Fitting an antibody to a NifU N-terminal domain

A protein surface that mixes charged and nonpolar side chains poses a problem of balance. Covering its nonpolar groups is generally favorable, but covering a charge strips away water that polar partners must replace. The site considered here is such a surface, with glutamates and lysines among aliphatic and aromatic residues. It belongs to a NIF system FeS cluster assembly NifU N-terminal domain-containing protein from Lactobacillaceae, and the binder is an antibody Fv.

Target sequence: MGLSKLDNLYRQVILEHATHPHHHGSLDDSEKTIELRNPTCGDVLKVELIMANDKVQKVAFSGTGCTISQASASMMTDEIIGKSKEEIEEMVTIFSEMVMGQEIDDDLLGEAAILEGVAQFPARIKCATLAWKAAYQAVNLEN

Starting antibody: VH: QVQLVQSGAEVKKPGASVKVSCKAFGYTFTIRQIHWVRQAPGQGLEWVGWISLYSGKTNYAQKFQGRVTMTRDTSISTAYMELSRLRSDDTAVYYCARFQAVFMFFGIWGQGTMVTVSS VL: DIQMTQSPSSVSASVGDRVTIACRASESIGNDLNWYQQRPGKAPQLLIYAASVLHSGVPSRFSGSGSGTDFTLTINSLQPEDFATYYCQQYEGGRATFGGGTKLEIK

This is the structural model for those sequences.
């Protein structure tokens, strides 16, 4: 399972998200902020949200991490804008199942489904999920 | 709000089979895996296995391979666990629980089903 | 499979006491450790996830700590409703494992 598995994991779309991440930065007057660390790969990600009408109005992420964690965070921010807390909880659950090798409906994850190849690399599962875990905790913060 | 409601207590003889049901109420789209955990009287929690309500895929603890069968009926949001060739040491409360894949915990539990195996 | 060892198996304590319960994993599990409370005759209830994060509605007198192989659950200022059995749990490779439990009894 050598080079073709690595090629599938580092598809051009993933590399593009890692080098030109979407919604990278910080939010003025962030309502919900979560910072999580992955000591295994050294990743540290912060996710910030602003909610309106019980849906994500704005999102940003920042921090340091590997190609997979940065690409995953970039894709996550694209997918959760406009979503409710319940929709985000479902999306994060389905994403987590996907990277653990479970069958899922690809349509429910949009572009982030491209990260399915992570399931073949157990050491990268925590990298892929870090941003999604932060989003999950952020929408569950009580203000 | 999500609830898991299990079928009632069962009394069985050694060698028989038992089938326990677990029906989900509420927002069923958030219930994707149902796990089964049993507890013998005075004992700790023992994981039996799981079924995906989405795909029907199962995974069983090694101890129960060949004796346990988990199924589901998505039209009524119900999971089933069947345990065959019952022995007296299968006497336990059998719980179903919703698995949360993000942090790998069991956040919602059924009330439990007592299965007693005695001659 | 990863084995989870809890200690002590039982504790006697008084209301107002501070109690600490330990859980040890046979291999490193990072912070993927959850705690449950089970009152007599009831189903288990999630208390703490990710080693240290309180589940919604759990009183602040509960706290969790640890990473790798060694984890603790602490109850500050024990209340009458806290007399129960406590379990740690991990999940890896499609399989869950519970610790043997710690029964907390009134002195």
């Amino acid at each position: 399972m050598g080079l073709s598995k690595l090629d599938n994991l580092y598809r051009q779309v993933i590399l593009e998200h890692a080098t030109h991440p979407h919604h990278h930065g910080s939010l003025d007057d962030s309502e919900k902020t979560i910072e999580l660390r992955n000591p295994t790969c050294g990743d540290v990600l912060k996710v910030e949200l602003i909610m309106a009408n019980d849906k994500v109005q704005k999102v940003a992420f920042s921090g340091t991490g590997c190609t997979i964690s940065q690409a995953s965070a970039s894709m996550m921010t694209d997918e959760i804008i406009g979503k409710s807390k319940e929709e985000i909880e479902e999306m994060v659950t389905i994403f987590s199942e996907m990277v653990m090798g479970q069958e899922i409906d690809d349509d429910l994850l949009g572009e982030a489904a491209i990260l399915e190849g992570v399931a073949q690399f157990p050491a990268r599962i925590k990298c892929a999920t870090l941003a999604w875990k932060a989003a999950y905790q952020a929408v569950n913060l009580e203000n | 709000q999500v609830q898991l409601v299990q079928s009632g207590a069962e009394v069985k003889k050694p060698g028989a089979s038992v089938k326990v049901s677990c029906k989900a109420f509420g927002y069923t789209f958030t219930i994707r895996q149902i796990h089964w955990v049993r507890q013998a009287p005075g004992q700790g929690l023992e994981w039996v296995g799981w079924i995906s309500l989405y795909s029907g895929k199962t995974n069983y603890a090694q101890k129960f391979q060949g004796r346990v069968t988990m199924t589901r009926d998505t039209s009524i949001s119900t999971a089933y666990m069947e345990l065959s060739r019952l022995r007296s040491d299968d006497t336990a409360v059998y719980y179903c629980a919703r698995f949360q894949a993000v942090f790998m915990f069991f956040g919602i539990w059924g009330q439990g089903t007592m299965v007693t195996v005695s001659s | 499979d990863i084995q989870m060892t809890q200690s002590p198996s039982s504790v006697s304590a008084s209301v107002g006491d501070r109690v600490t319960i330990a859980c040890r994993a046979s291999e490193s599990i990072g912070n993927d450790l959850n705690w449950y409370q089970q009152r007599p005759g009831k189903a288990p209830q999630l208390l703490i996830y990710a080693a240290s994060v309180l589940h919604s509605g759990v009183p602040s007198r509960f706290s969790g700590s640890g990473s790798g192989t060694d984890f603790t659950l602490t109850i500050n200022s024990l209340q009458p409703e806290d007399f129960a059995t406590y379990y740690c749990q991990q999940y890896e490779g499609g399989r869950a494992t519970f610790g043997g439990g710690t029964k907390l009894e009134i002195k």

The structures and binding changes described here are computational predictions, not experimental observations. Antibody residues are marked heavy or light and numbered sequentially along each chain, and all other residues belong to the target. Each variant is made from the working design, the best one so far, and compared with it.

The antibody bearing heavy Q33R is predicted to bind about as well as the starting design. In CDR-H1, the glutamine only grazes target Q102, whereas arginine rests against it and forms a salt bridge with E97. The cost of desolvating and ordering a long charged side chain may cancel what the ion pair offers. The glutamine stays.

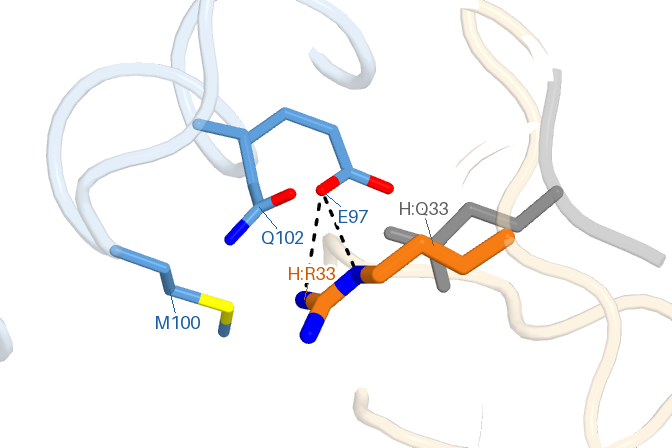
Heavy Q33R near target E97, M100 and Q102, with the old side chain in gray, the new one in orange and target residues in blue. Only one of the repeated predictions is pictured each time, with dashes for its possible hydrogen bonds; the description keeps to bonds found in a majority of the models.

The heavy V102L variant is a better binder than the working design in the model. Valine at this CDR-H3 position touches the target's helical residues V92, T93, K133 and Y136. Leucine gives up T93 but reaches S96, T129 and W132, and light Y49 comes to lie against Y136. The longer nonpolar side chain probably fills the space between the helices more completely. This change is carried forward.

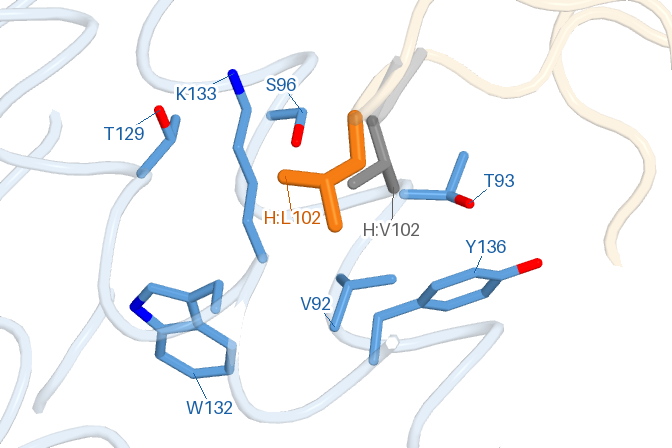
Heavy V102L among target V92, T93, S96, T129, W132, K133 and Y136.

With heavy T30Y, the predicted hold on the target is neither tighter nor looser. The CDR-H1 threonine lies against target E90, and tyrosine keeps that contact while extending to L108. The added contact appears to be worth little, and the change is set aside.

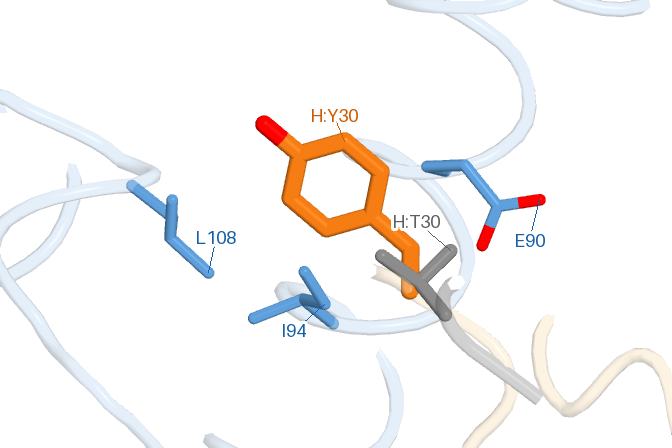
Heavy T30Y beside target E90, I94 and L108.

The antibody bearing light G30D is expected to stick to the target better than the working design. Glycine at this CDR-L1 position has no lasting contact, while aspartate forms a salt bridge with target K126, which also pairs with light D32. Added negative charge beside the lysine plausibly explains the gain, and no side-chain contact is sacrificed for it. The aspartate joins heavy L102 in the working design.

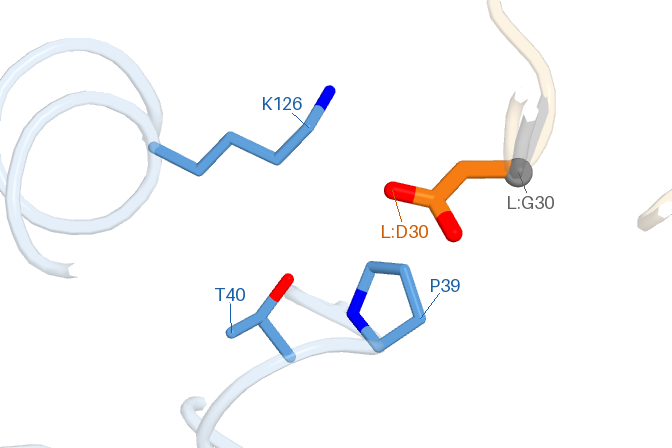
Light G30D with target P39, T40 and K126.

The heavy Y54N variant is computed to be a worse binder than the working design. The CDR-H2 tyrosine lies along target loop residues E103 and I104 and hydrogen bonds to the backbone of D105. Asparagine offers only a hydrogen bond to the backbone of E103, and the bond from the heavy A101 backbone to S96 also disappears. A small amide seems a poor substitute for the broad ring, so the tyrosine stays.

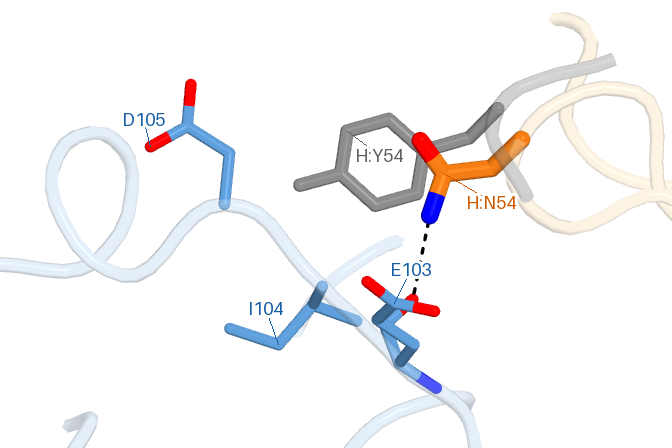
Heavy Y54N beside target E103, I104 and D105.

Heavy Y27H leaves the modelled hold about where it was. Either ring at this CDR-H1 position rests on target E86. Elsewhere, heavy R32 gains contact with T93 and heavy F105 with Y136, while S96 loses its hydrogen bond to heavy A101 and its contact with heavy L102. These shifts may offset one another, and the working design is unchanged.

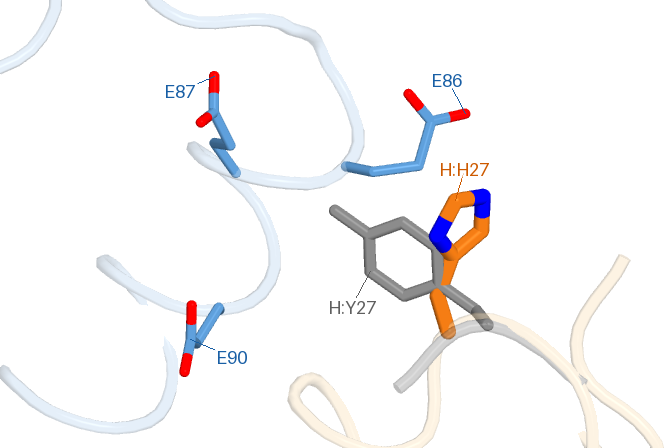
Heavy Y27H near target E86, E87 and E90.

The antibody bearing heavy F103V is predicted to bind far worse than the working design. The CDR-H3 phenylalanine lies against target K133 and Y136, where a lysine's hydrocarbon stem and a tyrosine ring suit an aromatic partner. Valine may be too short to reach them, but the variant cannot be placed reliably on the target, so this explanation is tentative. The change is dropped.

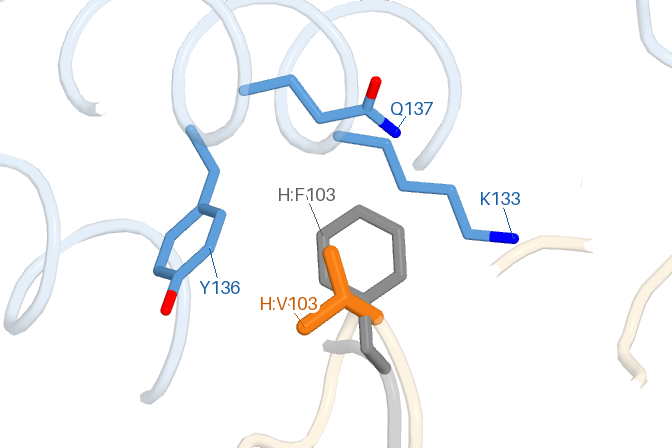
Heavy F103V with target K133, Y136 and Q137.

The heavy F103W variant is a far worse binder than the working design in the model. Tryptophan retains target K133 and Y136 and adds Q137. Heavy Q100 gains a hydrogen bond to T93, while the heavy A101 backbone loses its bond to S96. The bulkier ring may displace the loop, although the contacts alone do not explain so large a loss. Phenylalanine is retained.

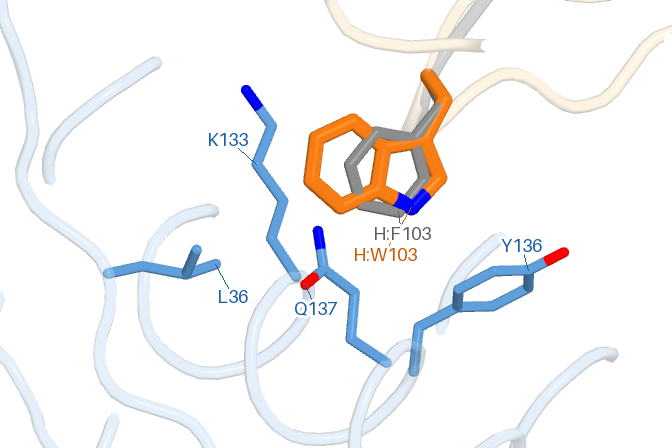
Heavy F103W with target L36, K133, Y136 and Q137.

With heavy Y54H, the computed hold is looser. Histidine only brushes target E103, I104 and D105, lacking the tyrosine's close fit and its hydrogen bond to the D105 backbone. Taken with the asparagine result, this suggests that smaller polar side chains cannot cover the loop as tyrosine does. The change is not kept.

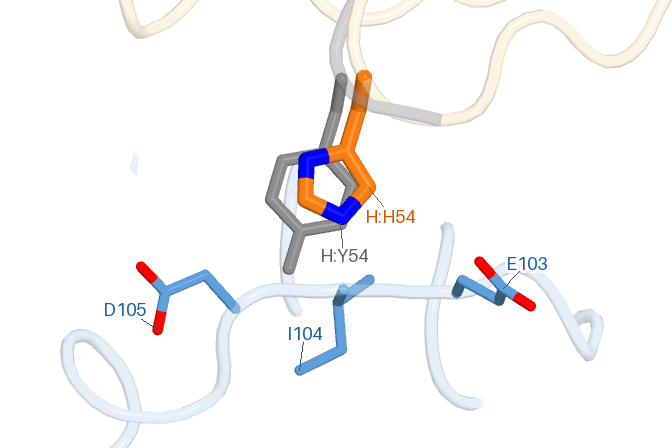
Heavy Y54H beside target E103, I104 and D105.

The antibody bearing heavy L102D is expected to stick far less well than the working design. Of the leucine's partners on the target helices, aspartate keeps only V92. The heavy A101 bond to S96 and the light V53 contact with Q137 are also lost. Aspartate branches much as leucine does, so the likely problem is a charge in a space that accommodates nonpolar valine and leucine. Leucine stays.

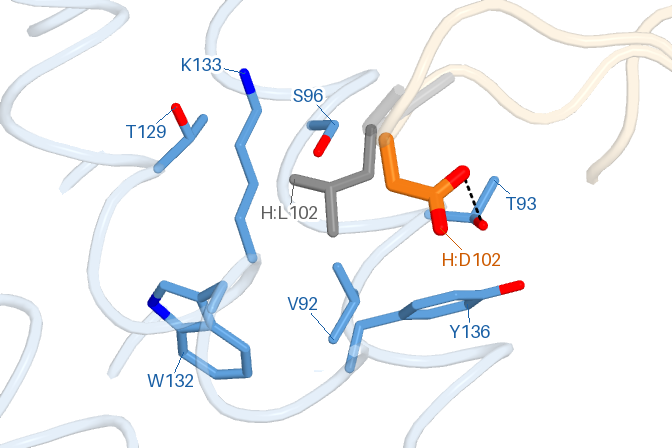
Heavy L102D among target V92, T93, S96, T129, W132, K133 and Y136.

The heavy A101T variant is predicted to be a worse binder than the working design. The CDR-H3 alanine touches target E97 and hydrogen bonds through its backbone to S96. Threonine touches S96, E97 and M100, but the backbone bond passes to heavy L102, which loses contact with W132. The branched side chain may nudge its neighbor out of position, and alanine is kept.

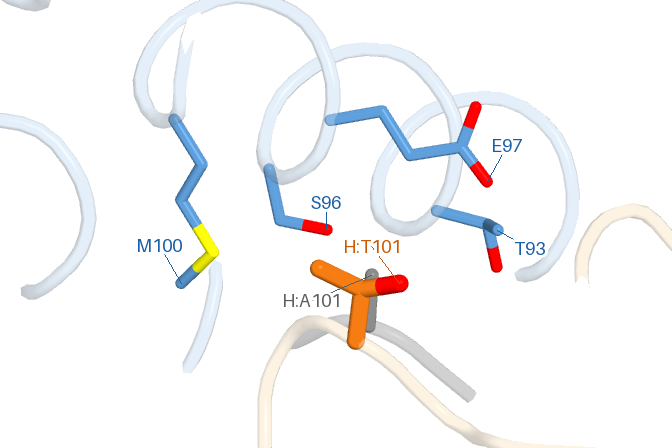
Heavy A101T near target T93, S96, E97 and M100.

Heavy F103L makes the modelled hold far looser. Leucine still touches target K133 and Y136, and heavy F105 gains contact with Y136, but the heavy A101 bond to S96 is lost. That bond also disappears with heavy Y27H at no clear cost, so it is unlikely to be the whole explanation. Valine, tryptophan and leucine together suggest a need for both the size and the flat shape of phenylalanine, which remains.

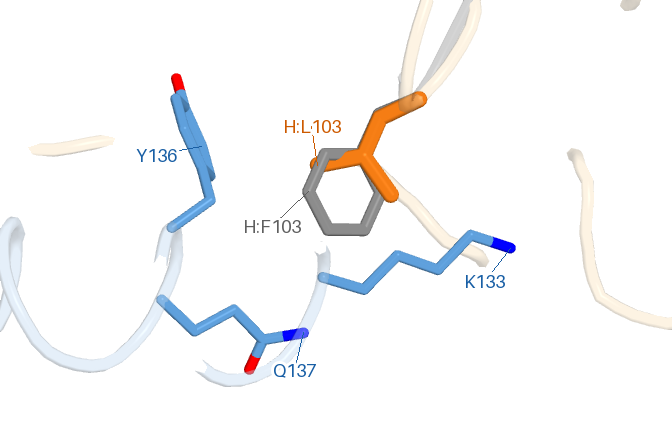
Heavy F103L with target K133, Y136 and Q137.

The antibody bearing heavy R32F is computed to bind better than the working design. The CDR-H1 arginine lies against target I94 and E97 and forms a salt bridge with the latter. Phenylalanine settles instead on E89, E90 and T93. Heavy T28 gains backbone and side-chain hydrogen bonds to E90, and heavy I31 also meets E90, although heavy L102 loses Y136. A closer seating of CDR-H1 along the helix appears to outweigh the lost ion pair. The change is carried forward.

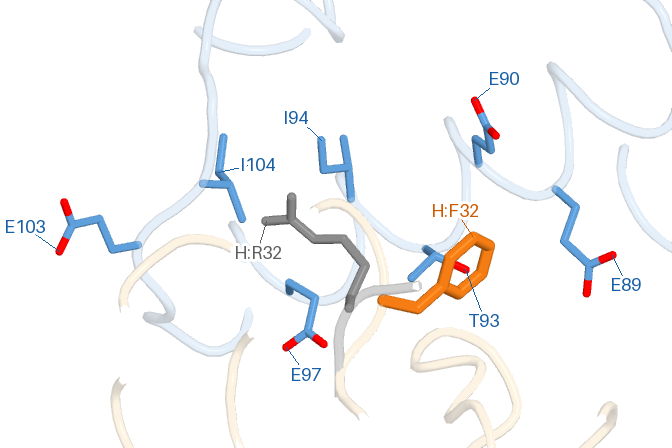
Heavy R32F with target residues including E89, E90, T93, I94 and E97.

The heavy F99D variant is predicted to be a far worse binder than the working design. This CDR-H3 phenylalanine only skims target T93 and E97, and aspartate makes no lasting contact, yet the antibody shifts on the target. Heavy T28 loses its bonds to E90 and heavy I31 leaves L108, while heavy F103 meets M100 and light D30 meets P39. The ring may support the antibody's loops, or nearby target glutamates may repel the new charge. The change is discarded.

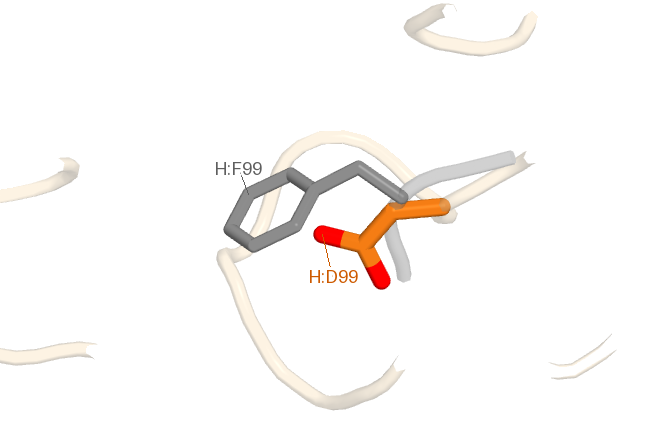
Heavy F99D, with the previous antibody laid onto the new pose and no target residue close enough to be drawn.

The best design of the series carries heavy V102L + light G30D + heavy R32F and is predicted to bind far better than the start, with a confidently modelled interface.

Final antibody: VH: QVQLVQSGAEVKKPGASVKVSCKAFGYTFTIFQIHWVRQAPGQGLEWVGWISLYSGKTNYAQKFQGRVTMTRDTSISTAYMELSRLRSDDTAVYYCARFQALFMFFGIWGQGTMVTVSS VL: DIQMTQSPSSVSASVGDRVTIACRASESIDNDLNWYQQRPGKAPQLLIYAASVLHSGVPSRFSGSGSGTDFTLTINSLQPEDFATYYCQQYEGGRATFGGGTKLEIK

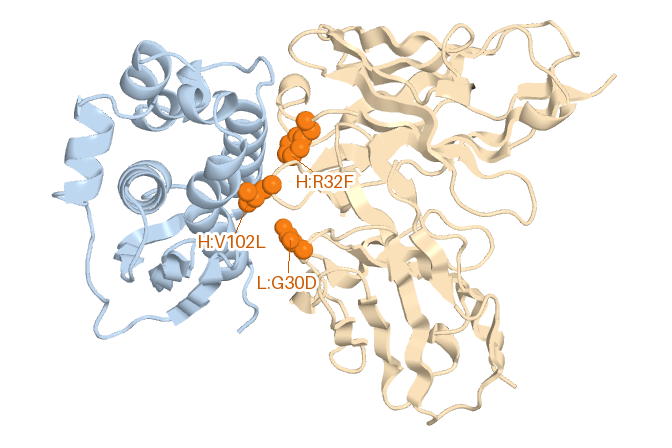
The final complex, with the target in pale blue, the antibody in pale orange and the side chains changed by heavy V102L + light G30D + heavy R32F as orange spheres.

Against this target, the predictions favor a closely fitted nonpolar CDR-H3: a small alanine at heavy 101 with its backbone bonded to S96, leucine at heavy 102 reaching V92, T129 and W132, and phenylalanine at heavy 103 against K133 and Y136. Around this center, they favor phenylalanine at heavy 32 on E89, E90 and T93, with heavy T28 hydrogen bonding nearby, and tyrosine at heavy 54 along the loop from E103 to D105. Negative charge suits the area by target K126, where aspartate at light 30 joins light D32.

The predictions disfavor aspartate at heavy 99 or 102, threonine at heavy 101, smaller polar residues at heavy 54, and aliphatic or bulkier replacements at heavy 103. Extra contacts from heavy 30 or 33 bring no clear computed gain, which suggests that how well a side chain fits matters more here than how many neighbors it touches.